Side-chain choices in a minibinder for enamine/imine deaminase

The target is an enamine/imine deaminase from Burkholderiales: MNSTATFYPAPGGMPFSSAVRAGGFLMLSGQIPFGEDKRPLTGPIEEQTHAVLKAIAARLEAVGSSLDDVVKANIWLSDLAHFDAFNKVYASYFKEGSYPVRSLVQAQLVFGVGVEIEVQALDKAV

The starting binder has 63 residues: NKSIIETPEDAEKLYEEYKGLSDEELVKKFQEFIDEGLMTKNEMYHMVEFMQKMKEEEAEANQ

Predicted structure:
């Protein structure tokens, strides 16, 4: 029975959690795109969106869940002109008929990246 | 009003400058930036995550 929250601390003693496991859900902190060189990734929004969603998938898989378990996504785009290109890539990571609920807003993002995504997923680990 | 980490290059410079600090010292330094309005809490979170990735990359390169 999971009647309490489990807090996974952010690196470096930060006053944030990288993830919280509670109530049958996993809540992940927002992800921004990093390249293969581990540096923040700017440039085409399609590449950035791939990088963010792959990072989210990897974090979920590390704890026994997957993108199939995502039920909510909050999205920040630096420029709404990116919406169509972002949306095409985003849709390719989810299944028709089970897209997460979604909010999307425009905001200036850290390091000048174009996209940040925060997800809530079903917790498949018991 | 102007963040000290507006670009990937800014993030790299900050990493090189502060990568020698302990976690406790780093949090203190970045909190000072936040108090001065030069960094937001969200920027601090992502900056610390970036620093962790860079430390891992450097460790792999030295193997």
């Amino acid at each position: 029975m999971n009647s309490t929250a489990t807090f996974y601390p952010a690196p470096g003693g930060m006053p944030f959690s990288s993830a919280v496991r509670a109530g049958g859900f996993l809540m992940l902190s927002g992800q921004i795109p990093f390249g293969e060189d581990k540096r923040p990734l700017t440039g085409p929004i399609e590449e950035q969106t791939h990088a963010v969603l792959k990072a989210i998938a990897a974090r979920l898989e590390a704890v026994g869940s997957s993108l199939d378990d995502v039920v909510k996504a909050n999205i920040w785009l630096s420029d709404l002109a990116h919406f169509d290109a972002f949306n095409k890539v985003y849709a390719s990571y989810f299944k028709e008929g089970s897209y997460p609920v979604r909010s999307l807003v425009q905001a200036q993002l850290v390091f000048g990246v174009g996209v940040e995504i925060e997800v809530q997923a079903l917790d498949k680990a018991v | 009003n102007k963040s000290i980490i507006e670009t990937p290059e800014d993030a790299e410079k900050l990493y090189e400058e502060y990568k020698g600090l302990s976690d406790e010292e780093l949090v203190k330094k970045f909190q000072e930036f936040i108090d001065e309005g030069l960094m937001t809490k969200n920027e601090m979170y992502h900056m610390v995550e970036f620093m962790q990735k860079m430390k891992e990359e450097e460790a792999e390169a030295n193997q």

The site consists mostly of target loops. The binder's third helix lies against three patches: target P11, M14 and F16; target F34 through P40; and target V110 and F111. The binder's opening loop and first helix also reach target F111.

All structures and outcomes here are computed, with each effect judged from a predicted interface and none measured. Each design is compared with the parent, meaning the best design so far.

1. In which direction does binding move with V48S and K53M, both in the third helix? Prediction: upward, binding improves. Serine keeps valine's contact with target M14 but gives up target P11, while methionine rests on target F34 as lysine does. Binder L26 and F30 now reach target M14, perhaps because serine leaves more room. This comparison alone cannot separate the mutations, and both enter the new parent.

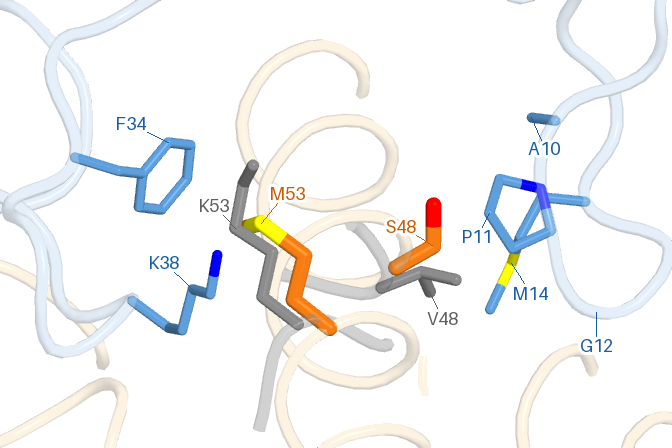
V48S and K53M near target P11, M14, F34 and K38, with old side chains gray, new ones orange and target residues blue. These views use one predicted model apiece and draw its polar contacts as dashes; the discussion ignores those that don't recur across predictions.

2. Would M53K count as an affinity-maturing mutation? Prediction: yes, it matures affinity. The restored lysine keeps target F34 and adds contact with target K38. This design becomes the parent, and since it differs from the start only by V48S, serine earns the credit for the earlier gain.

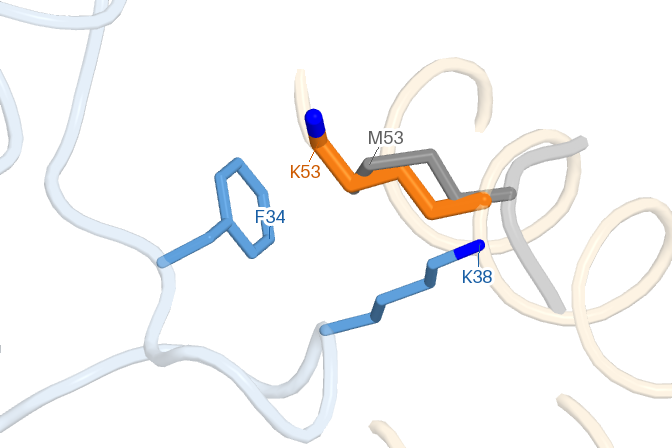
M53K beside target F34 and K38.

3. Can I5L and N42R be regarded as beneficial for engaging the target? Prediction: yes, the pair is beneficial. In the opening loop, leucine keeps isoleucine's contact with target F111, adds a backbone hydrogen bond to it and reaches target V110. In the third helix, position 42 leaves target V110 to lie against target W76 and form a salt bridge with target E116, a job suited to arginine's length and charge. Both mutations carry forward.

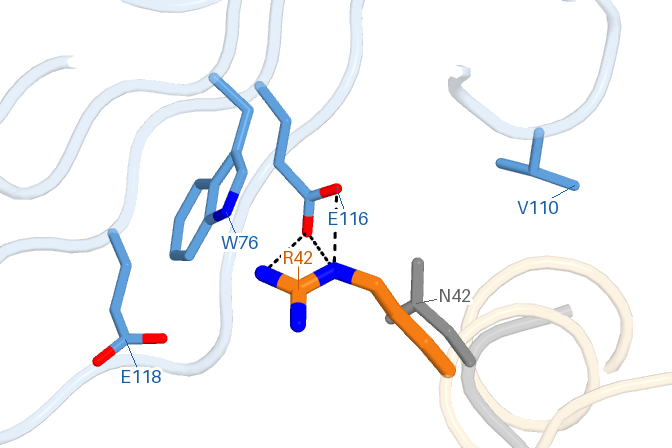
N42R among target W76, V110, E116 and E118.

4. If a design with Y45Q and F50I were built, would it beat the parent? Prediction: probably not; it would fall far short. In the parent's third helix, Y45 meets target A10, F16, S18 and S29, and F50 meets target F34, R39, P40 and F111. The mutant cannot be placed reliably, so its contacts are unknown. Losing two broad rings plausibly removes much of the packing, though neither mutation can be blamed alone.

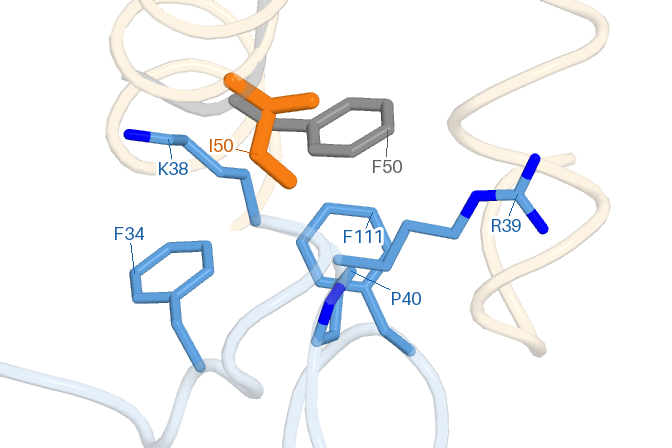
F50I with target F34, R39, P40 and F111.

5. Which way does binding go with M44W and S48W? Prediction: sharply downward. Methionine 44 touches target M14, P15 and F16, whereas tryptophan keeps only M14. The tryptophan at 48 adds target P11 and G12, but binder L26 and V27 lose target M14. Two bulky rings on the third helix may crowd the second helix away from this loop.

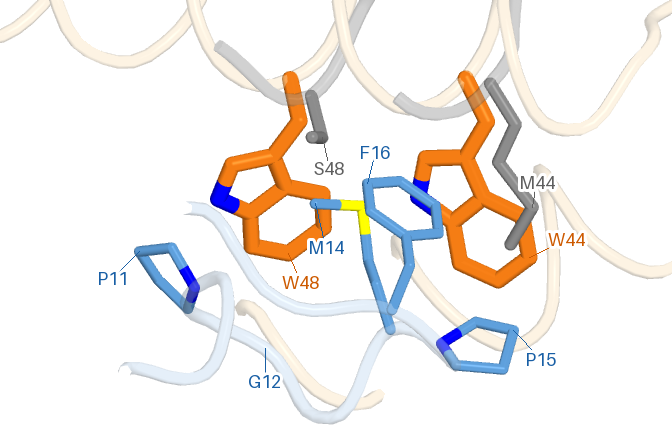
M44W and S48W beside target P11, G12, M14, P15 and F16.

6. Is L5F an affinity-maturing mutation? Prediction: no, it erodes affinity. Phenylalanine retains leucine's contacts with target V110 and F111, including the backbone hydrogen bond. However, binder H46 and F50 both lose target F111, which suggests that the ring fits at its neighbours' expense.

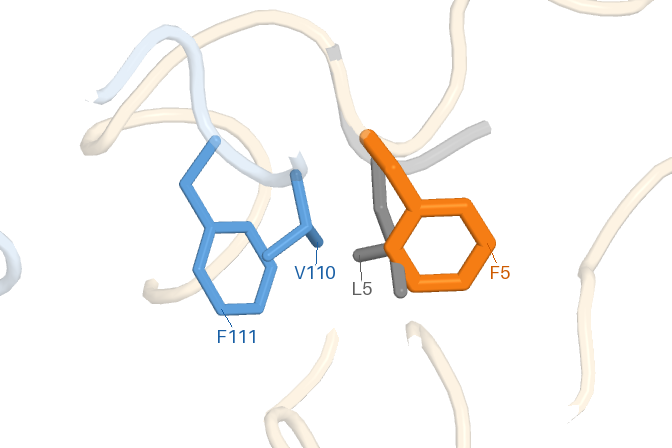
L5F against target V110 and F111.

7. Do E12L and E57H benefit engagement of the target? Prediction: no, they are detrimental. The parent's glutamates, on the first and third helices, each form a salt bridge with target R39. Leucine merely touches that arginine, and histidine lies against target K38 instead. Removing both negative partners of a positive residue probably explains the decline.

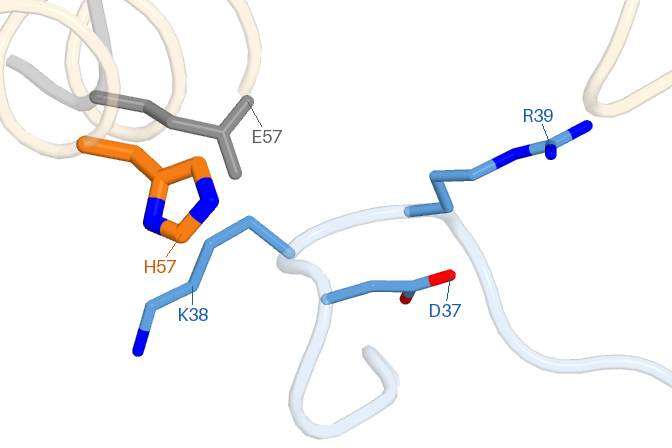
E57H near target D37, K38 and R39.

8. Would a design carrying L5I outdo the parent at binding? Prediction: probably not; it would fall short. Isoleucine still touches target F111 but loses the backbone hydrogen bond and target V110. This reversal shows that leucine contributes in its own right, perhaps because a side chain branching farther from the backbone lets the loop settle closer.

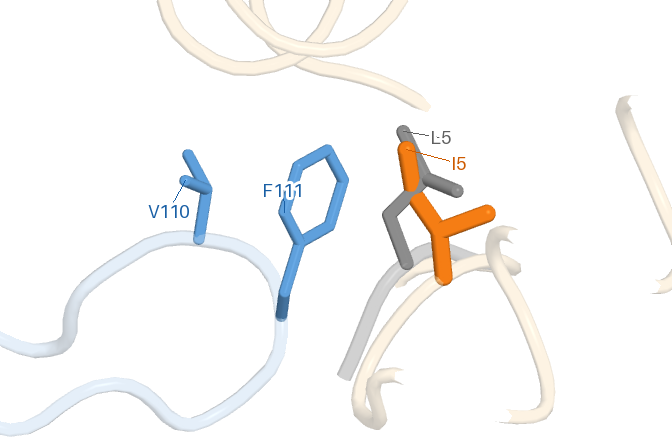
L5I against target V110 and F111.

9. In which direction do P8Y and L26K shift binding? Prediction: downward, by a large margin. In the first helix, proline sits on target P40 and T42; tyrosine gives up T42 and forms hydrogen bonds with target R39 and F111. In the second helix, lysine only grazes target M14, where leucine offers a nonpolar partner. Binder F50 and M54 also lose target R39. The new bonds apparently cannot repay the lost packing, and either mutation could be responsible.

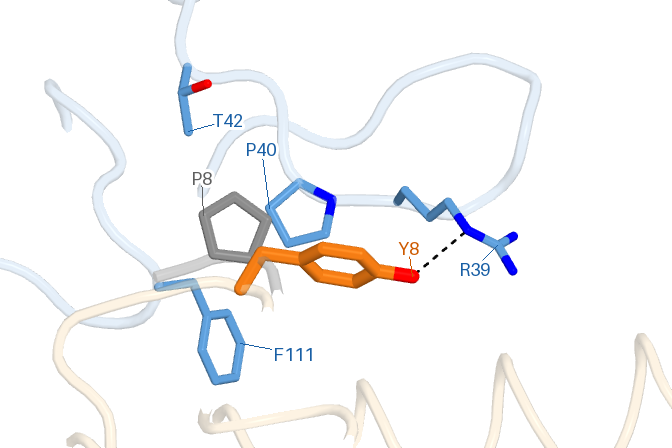
P8Y among target R39, P40, T42 and F111.

10. Would Y45R mature affinity? Prediction: no, affinity stays about flat. Arginine keeps target F16 and S29 and trades target A10 and S18 for a hydrogen bond to the target G30 backbone and a salt bridge with target E116. Meanwhile, binder K41 and M44 lose target F16, and binder E49 loses its salt bridge with target R59. Gains and losses seem to cancel, and the parent keeps tyrosine.

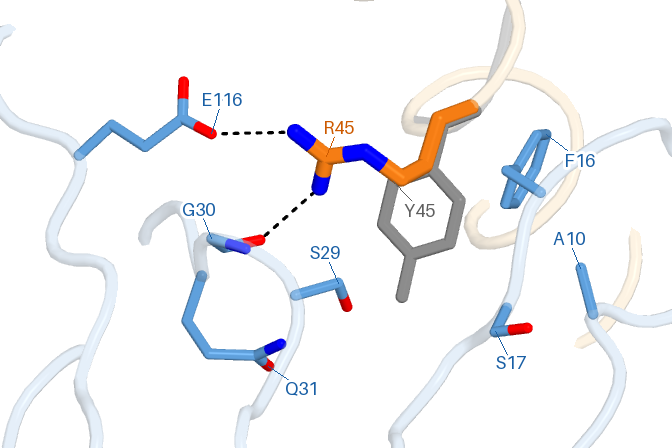
Y45R with target F16, S29, G30 and E116.

11. Can A11L be considered helpful for engaging the target? Prediction: no, it is strongly detrimental. Alanine in the first helix touches target F111, and leucine adds target P40. Elsewhere, binder R42 loses target W76, and binder L5 loses target V110. The larger side chain may wedge into a tight space and shift the surrounding interface.

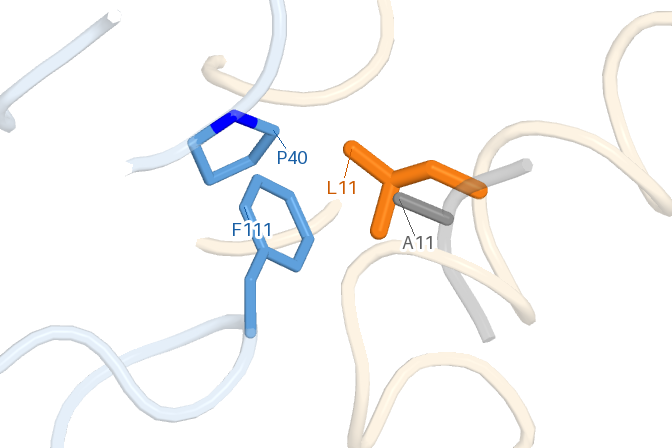
A11L beside target P40 and F111.

12. If built, would the E43L design bind better than the parent? Prediction: probably not; it would fall far behind. This third-helix glutamate lies against target V110, and leucine touches both V110 and F111. Yet binder L5 loses target V110, and binder F50 loses target F111. The added nonpolar group appears to compete for a surface that is already occupied.

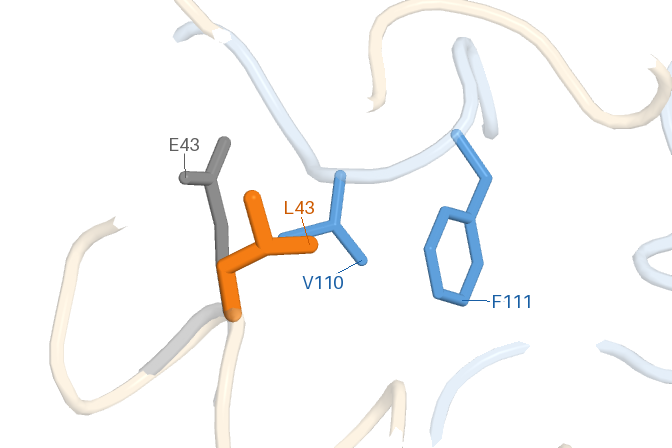
E43L against target V110 and F111.

13. Which way, if any, does A11P move binding? Prediction: no appreciable change. Like leucine here, proline keeps target F111 and adds target P40, while binder L5 loses target V110. Binder P8 also loses target P40, but binder R42 stays on target W76. Proline's compactness may explain why it is tolerated. The parent keeps alanine.

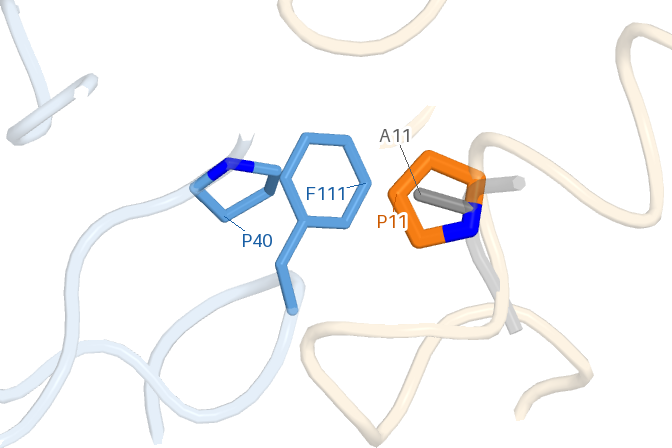
A11P beside target P40 and F111.

14. Do L5F and E6M together mature affinity? Prediction: no, they erode it. Phenylalanine again preserves leucine's contacts, while methionine at the next loop position loses the backbone hydrogen bond to target G112 and scarcely meets the target. Since L5F is unfavourable alone, the effect of E6M remains unclear.

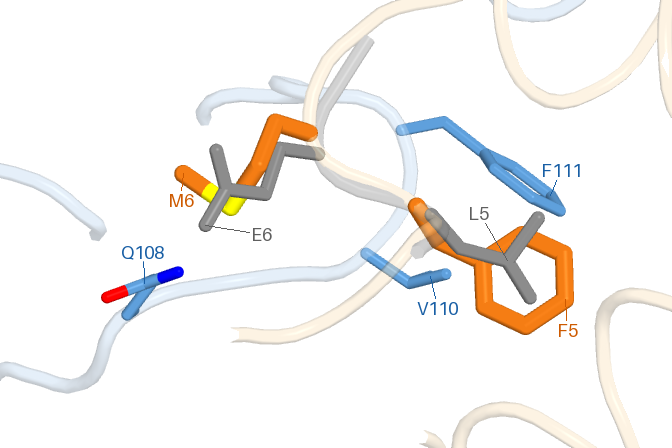
L5F and E6M near target Q108, V110 and F111.

15. Are L5I and E12A beneficial for engaging the target? Prediction: no, they are detrimental. Isoleucine again forfeits target V110 and the backbone bond to target F111. Alanine, short and uncharged, cannot replace glutamate's salt bridge with target R39. L5I is already a setback alone, so any added cost of E12A is unresolved.

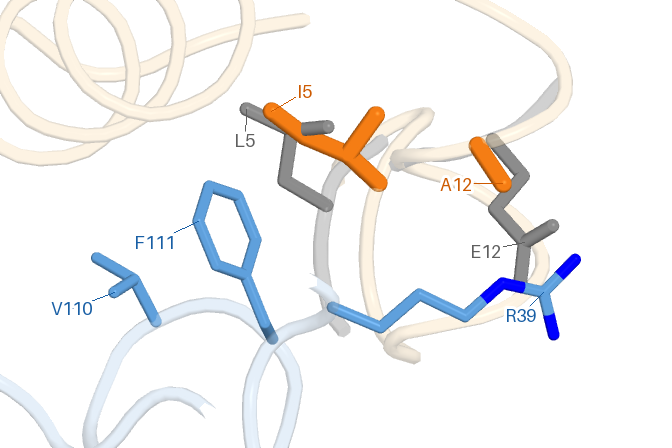
L5I and E12A with target R39, V110 and F111.

16. Would an R42A design beat the parent at binding? Prediction: probably not; it would fall far short. Alanine loses both the contact with target W76 and the salt bridge to target E116, and only brushes target V110. Binder L5, H46 and F50 each lose packing too. Arginine therefore seems to anchor this part of the interface.

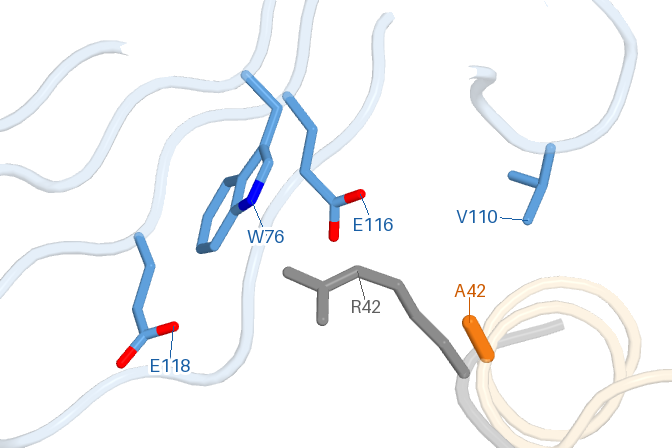
R42A among target W76, V110, E116 and E118.

17. In which direction does E6K move binding? Prediction: upward, binding improves. Lysine keeps glutamate's backbone hydrogen bond to target G112, and binder N1 gains a hydrogen bond to target Q108. The lysine's own contacts do not explain the gain, which may be indirect. This design becomes the parent.

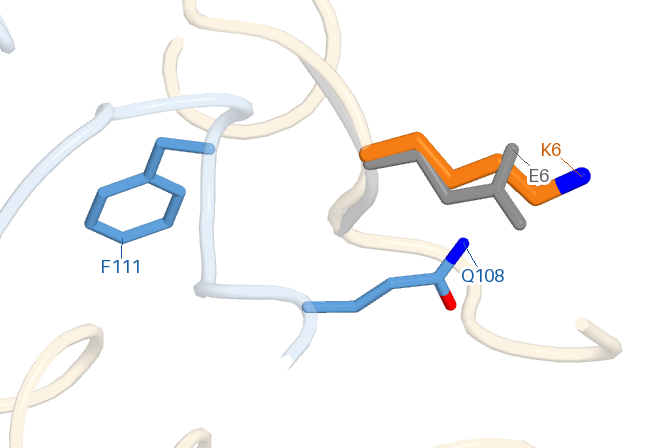
E6K near target Q108 and F111.

Design 17 is the best of the series. It carries I5L, E6K, N42R and V48S, has a confidently modelled interface, and is predicted to bind far better than the start: NKSILKTPEDAEKLYEEYKGLSDEELVKKFQEFIDEGLMTKREMYHMSEFMQKMKEEEAEANQ

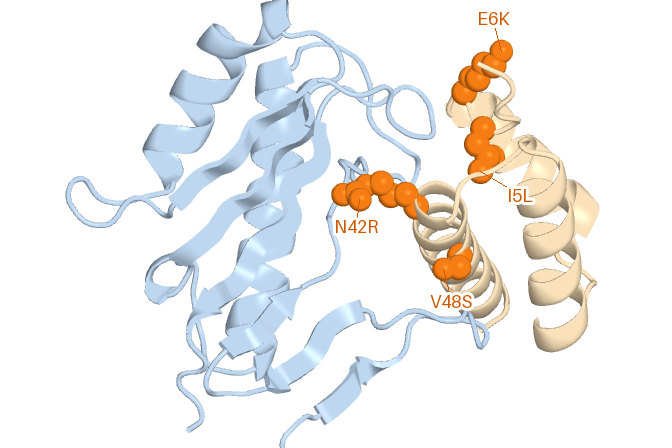
The whole final complex, with the target pale blue, the binder pale orange and side chains that differ from the start as orange spheres.

What, then, does this target want? Around target V110 and F111, the predictions favor a close fit: leucine at binder position 5, a compact residue at 11, and glutamate over leucine at 43. Lysine is preferred to glutamate at binder position 6. On the binder's third helix, they favor arginine at 42 to reach target W76 and E116, and a small serine at 48 beside target M14. Lysine outranks methionine at binder position 53, and tyrosine and arginine serve about equally at 45.

Less certainly, because the evidence comes from paired mutations, the predictions favor keeping binder P8, L26, M44 and F50 for packing, and binder E12 and E57 as acidic partners for target R39. Above all, they discourage extra bulk near target F111 and M14, where a larger side chain can gain a contact of its own while its neighbours lose theirs.